Side-chain replacements in a minibinder against a response regulator

The target is a response regulator from a Candidatus Competibacteraceae bacterium.

Target sequence: MIYVIDDDVSIRKALQRLLQSAGLPVCIFPSGDALLATVVPVAADCLIVDMHGPDGTGLELQQRLLQMGVRAPVIFTTGFDSEETRSKARQAGAVAFFLKPVDGQALLDAINSALEQAAP

Starting binder sequence: SSNAERFKAAAEELKREYPDEDIEIYEEEDGTVFVVLKKKELIVMLPPNASEEQLERAVAILEKVLAQ

Backbone model:
Amino acid sequence: MIYVIDDDVSIRKALQRLLQSAGLPVCIFPSGDALLATVVPVAADCLIVDMHGPDGTGLELQQRLLQMGVRAPVIFTTGFDSEETRSKARQAGAVAFFLKPVDGQALLDAINSALEQAAP
Amino acid sequence: SSNAERFKAAAEELKREYPDEDIEIYEEEDGTVFVVLKKKELIVMLPPNASEEQLERAVAILEKVLAQ
Repeated sequence: MIYVIDDDVSIRKALQRLLQSAGLPVCIFPSGDALLATVVPVAADCLIVDMHGPDGTGLELQQRLLQMGVRAPVIFTTGFDSEETRSKARQAGAVAFFLKPVDGQALLDAINSALEQAAP
Repeated sequence: SSNAERFKAAAEELKREYPDEDIEIYEEEDGTVFVVLKKKELIVMLPPNASEEQLERAVAILEKVLAQ
């Protein structure tokens, strides 16, 4: 299952269409709190998380997942690109990082790569 | 029927059970089904080749969110 966390309607629509084109099952949540109230991700899942900048809620979500022992790979997206933002994403253990608007094929390649490396 | 068709049927039942939740259900030409809980800002989408486990998890997510 692919979990998308983004509160922007246009981004949610674009990601839904992209993931549909790849035949991937997806759940799109408005926030990390909404996700975690419903689901505990497993290693076979992949999360696509809106980072909201260097100190954003996406980094908080990744920290919570790590504290819970969740091994699902996380891919960040952001509207704000800086070396600080990229460094914080890598330090949080994200498997990929994308500046919006996201290149659809590049995102699909990152998802497939993340799912292959997480597979037993 | 495909697990996407089974997902659509489950979502239609939920739509009748929760008429005030503004549940929208769409089926694409490729057999993909997506369900939108507009008031909860949730989208769940299953392709026609979805597994039984993916179907069960997708329905459980809808039910759990609607019960909140």

None of these binders has been made or assayed; all structures and binding effects are computed predictions.

Round 1 makes two replacements in a binder loop, P47M and N49Q. P47 rests against target G23, L24 and P25, while N49 only grazes G23. The predicted verdict is a loss, so the starting design remains the reference, the best design so far. The variant cannot be placed reliably on the target. Proline may hold the loop in a shape that fits the target's own loop, but the two changes cannot be separated.

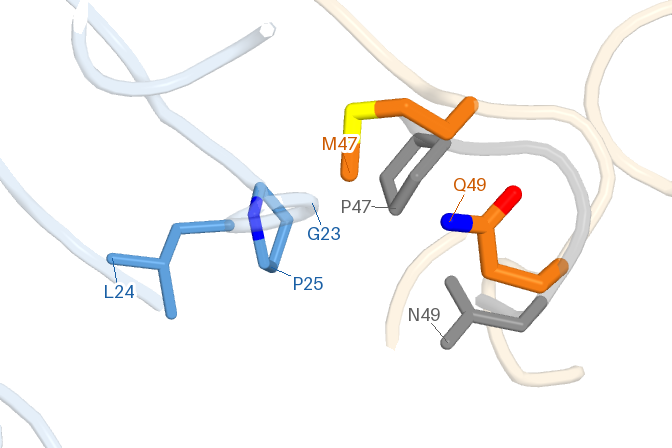
P47M and N49Q beside target G23, L24 and P25, with old side chains in gray, new ones in orange and target residues in blue. Dashes in these pictures mark polar contacts in a single prediction; a bond that most other predictions lack is treated as absent in the text.

Round 2 combines L42F, in the binder's third strand, with I61Q, in its second helix. L42 lies against target F29, and I61 against target T38 and V39. The binding outlook is predicted to be negative, and the reference stands. No dependable model of the complex emerges. A polar amide may suit this largely nonpolar patch poorly, or the larger ring may crowd it.

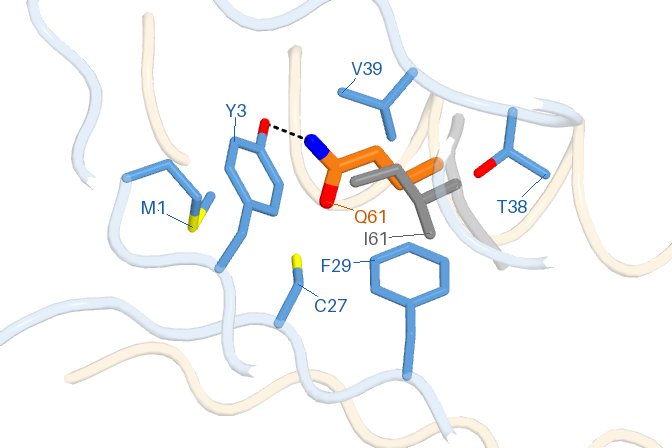
I61Q among target M1, Y3, C27, F29, T38 and V39.

Round 3 places A9E in the binder's first helix, where the alanine has no steady contact with the target. Next to the reference, the variant is predicted to bind about equally well, and it is not kept. The glutamate also finds no lasting partner, probably because it is too far from the interface.

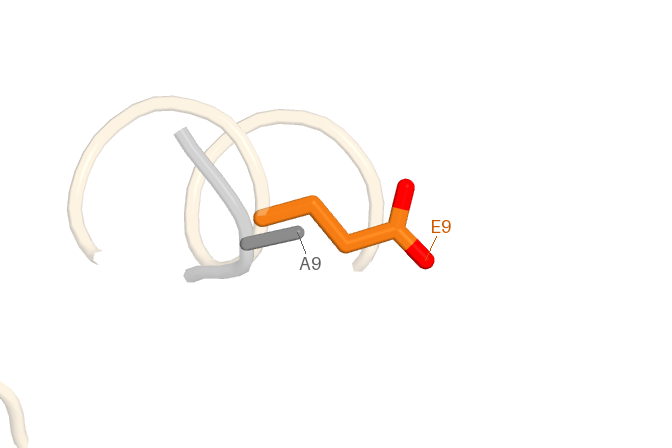
A9E, with no target residue near enough to be drawn.

Round 4 introduces V36E in the binder's second strand, at a valine that makes no persistent target contact. With this replacement, binding is expected to increase greatly, and the variant becomes the reference. E36 forms a salt bridge with target K13. Binder F34 now meets target Q20 and binder I43 meets target K13 and Q16, although a backbone hydrogen bond between binder E41 and target R12 is lost. The likely reason for the gain is that a carboxylate pairs with a lysine that valine could not engage, helping the neighboring side chains settle against the target helix.

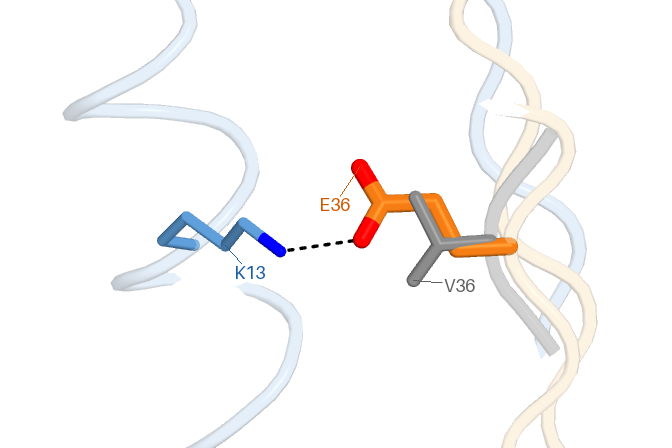
V36E beside target K13.

Round 5 tries E36Y and M45L. Binder E36 pairs with target K13, while M45, in the third strand, nestles against target L19, Q20 and V26. Predicted affinity is compromised, and both replacements are dropped. Y36 has no steady target contact, and the contacts of binder F34 with Q20 and binder I43 with K13 disappear. L45 keeps the backbone hydrogen bond with V26 but trades target L19 for Q16. Loss of the charge pair is a plausible cause, and the shorter, branched leucine may add to the cost.

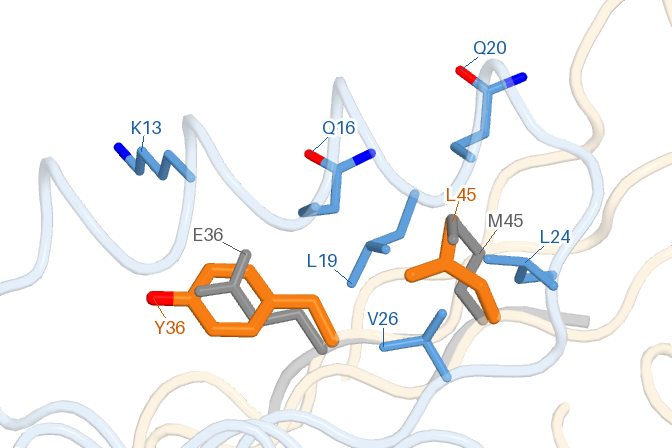
M45L and E36Y with target K13, Q16, L19, Q20, L24 and V26.

Round 6 alters the binder's second helix with Q54R and V65I. Q54 touches target P25, and V65 touches target T38. The computed verdict is a large loss, leaving the reference unchanged. The variant has no trustworthy bound arrangement, so contacts cannot explain the result. Both new side chains are larger, and either might keep the helix from seating.

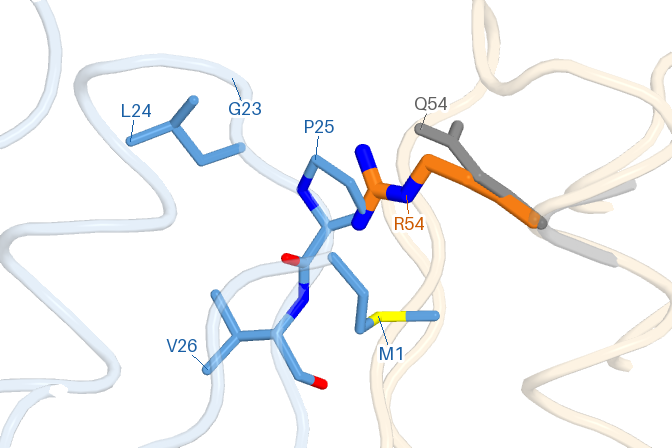
Q54R, laid onto the earlier design's pose, near target M1, G23, L24, P25 and V26.

Round 7 pairs E41Y with Q54W. In the reference, E41 of the binder's third strand forms a salt bridge with target R12 and leans on target P30, while Q54 meets target P25. The predicted outlook for binding is strongly negative, and the pair is set aside. Where this variant would sit is uncertain. Tyrosine cannot supply the charge that complements R12, and tryptophan may be too bulky beside P25.

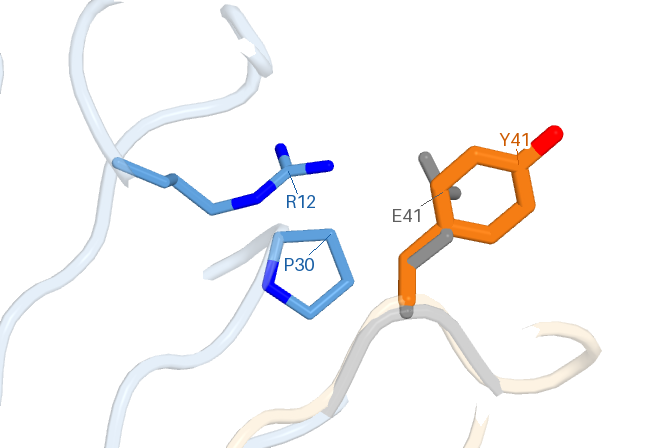
E41Y, laid onto the earlier design's pose, with target R12 and P30.

Round 8 makes E41V and P47V, replacing the binder's partner for target R12 and the proline that lies along target G23, L24 and P25. Compared with the reference, the variant is predicted to bind far worse, and it is discarded. No reliable placement is found. Removing the charge, loosening the loop, or both could be responsible.

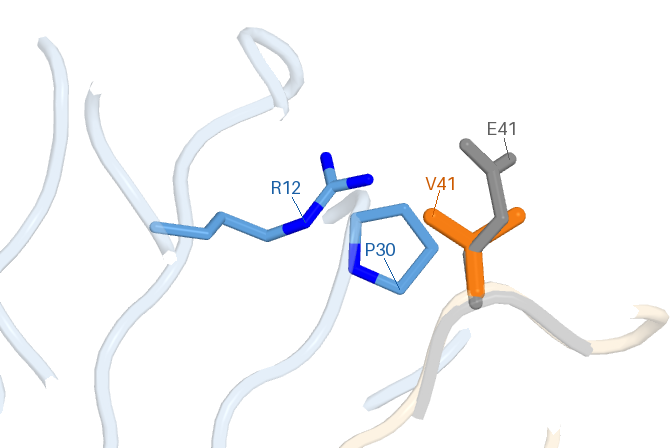
E41V near target R12 and P30, with the variant laid onto the earlier design's pose.

Round 9 changes the binder's third strand with E41T and V44R. E41 contacts target R12 and P30, and V44 sits against target C27. Once both replacements are made, binding is expected to fall far below that of the reference, which stays in place. The bound geometry is unresolved. Threonine is short and uncharged, and arginine brings a long, charged side chain to a nonpolar contact, so either could plausibly disturb the strand's fit.

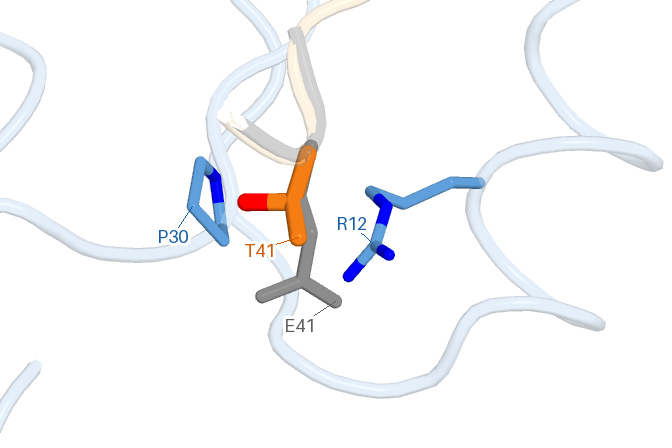
E41T, superimposed on the earlier design's pose, beside target R12 and P30.

Round 10 combines E28Y with E41Y. E28, in the binder's first strand, only brushes target Q20, while E41 holds the salt bridge to target R12. Modelled affinity is severely compromised, and neither replacement is retained. The binder adopts a different pose, with Y28 against target R90 and Y41 against target L99, to which it also forms a backbone-to-backbone hydrogen bond. These contacts belong to another binding arrangement and apparently do not make up for the one given up.

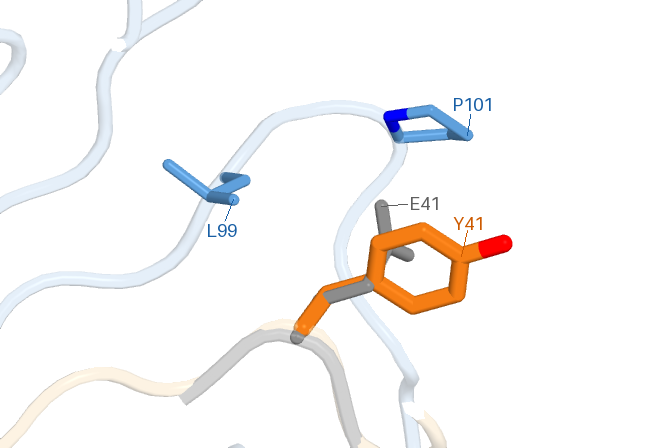
E41Y with target L99 and P101, the old binder laid onto the new pose.

Round 11 makes S2N and V65A. S2, near the binder's amino terminus, has no stable target contact, and V65 rests on target T38. The predicted verdict is a gain, and both replacements join V36E in the reference. N2 still has no steady partner, and A65 only skims T38, so the contacts do not explain the improvement. Alanine favors helices and might let the end of this one sit more comfortably, but its effect is not isolated from that of S2N.

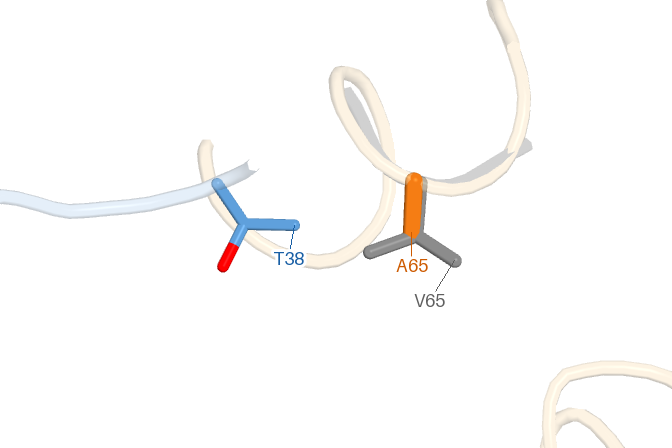
V65A beside target T38.

Round 12 reverses two binder charges with E41K and R57E. E41 pairs with target R12, while R57, in the second helix, forms a salt bridge with target D45 and a hydrogen bond to target Y3. The computed binding outlook is strongly negative, and the reference holds. The variant yields no credible pose. In the old arrangement, each new side chain would face a target residue of like charge, so repulsion probably replaces attraction at both sites.

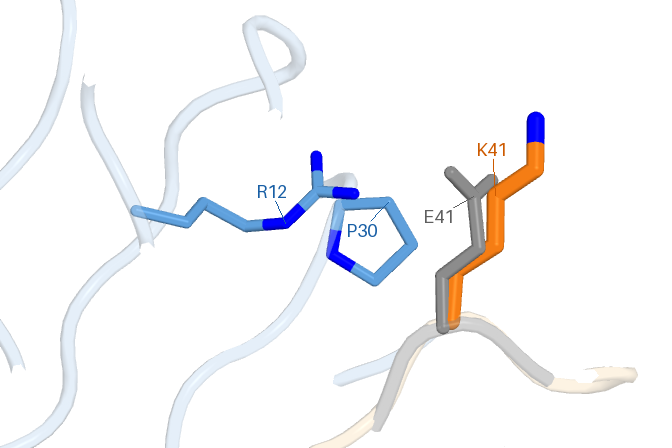
E41K, laid onto the earlier design's pose, near target R12 and P30.

Round 13 introduces F34I and N49S. In the current reference, F34 of the binder's second strand lightly touches target Q16, and loop residue N49 grazes target G23. Next to that design, the variant is predicted to bind better, and it becomes the reference. I34 makes glancing contact with target Q16 and Q20, S49 still grazes G23, and binder Q54 gains a contact with target M1. The smaller side chains may allow a subtle adjustment of fit, though neither can be credited alone.

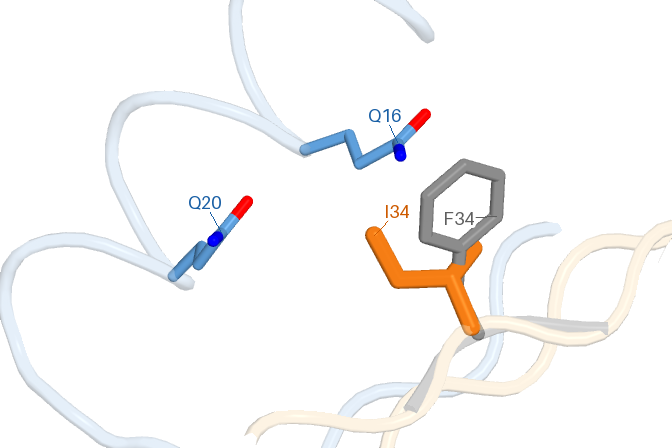
F34I with target Q16 and Q20.

Round 14 tries D30A and I34Y. Binder loop residue D30 just reaches target Q20, and I34 sits loosely by target Q16 and Q20. With the two in place, binding is expected to decrease relative to the reference, and they are not carried forward. Y34 presses more fully against both glutamines, while A30 has no steady target contact. Fuller contact need not be favorable: the ring may impede the fit nearby, or losing the aspartate may alter the loop.

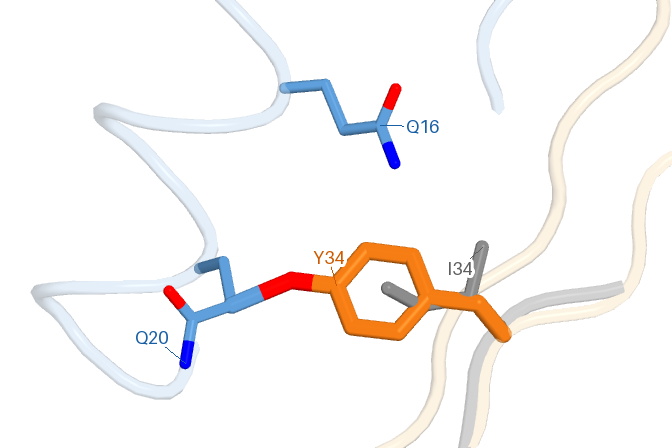
I34Y with target Q16 and Q20.

Round 15 makes T32I in the binder's second strand, where threonine lies against target Q20. Predicted affinity is essentially unaltered, and the reference keeps its threonine. I32 maintains the contact with Q20, while binder I43 loses its contact with target K13. Both threonine and isoleucine are beta-branched and suit a strand, which suggests that the hydroxyl matters little here.

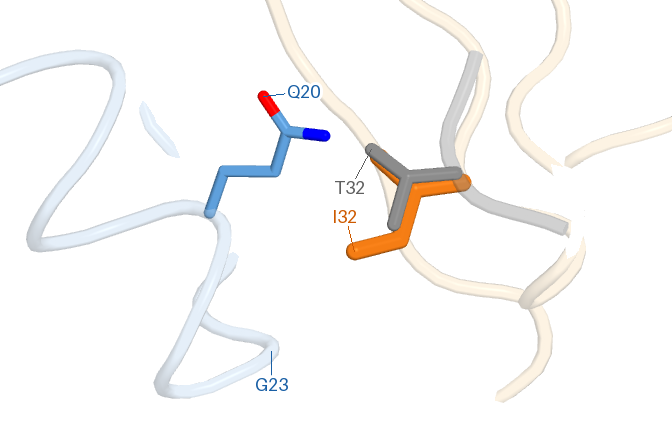
T32I near target Q20 and G23.

Round 16 combines E41Q and Q54H. Binder E41 pairs with target R12 and touches target P30, and binder Q54 lies against target M1 and P25. The predicted verdict is a loss, and the reference is retained. Q41 stays against P30 but offers R12 a hydrogen bond in place of the salt bridge. H54 keeps the same neighbors, and binder R57 gains contact with M1. Because glutamine preserves the shape of glutamate without its charge, the weaker link to R12 is a likely cause, although histidine may contribute.

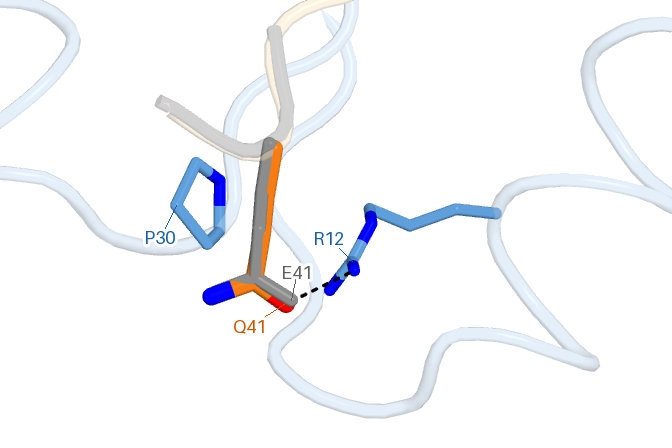
E41Q beside target R12 and P30.

The best design overall is the one from round 13, which carries S2N, F34I, V36E, N49S and V65A. It is predicted to bind far better than the starting design, and its interface is modelled with confidence.

Final binder sequence: SNNAERFKAAAEELKREYPDEDIEIYEEEDGTVIVELKKKELIVMLPPSASEEQLERAVAILEKALAQ

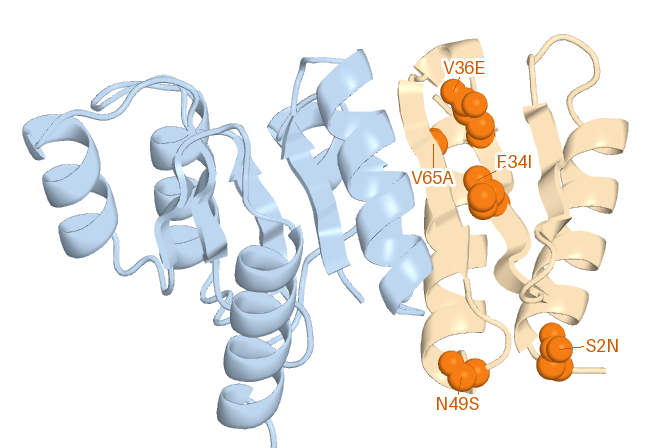
The whole final complex, with the target in pale blue, the binder in pale orange and the side chains that differ from the start as orange spheres.

The predictions favor a binder whose third strand pairs with a target strand, through backbone hydrogen bonds from binder I43 to target I28 and from binder M45 to target V26. Nonpolar side chains surround this pairing: binder L42 and I61 meet target F29, binder V44 meets target C27, M45 reaches target L19, and binder L46 and P47 lie against target P25.

Around this core, the predictions favor complementary charges, with binder glutamates at 36 and 41 facing target K13 and R12, and a binder arginine at 57 facing target D45. The evidence is cleanest for E36, the only gain traced to a single replacement. Every variant lacking E41 is predicted to bind worse, though each also carries a second change. Smaller side chains at binder positions 34, 49 and 65 accompany predicted gains, again in paired replacements, and position 32 accepts threonine or isoleucine. The predictions argue against neutralizing or reversing the paired charges and, more tentatively, against replacing binder P47, putting polar or charged groups at binder positions 44 and 61, or adding bulk at position 54.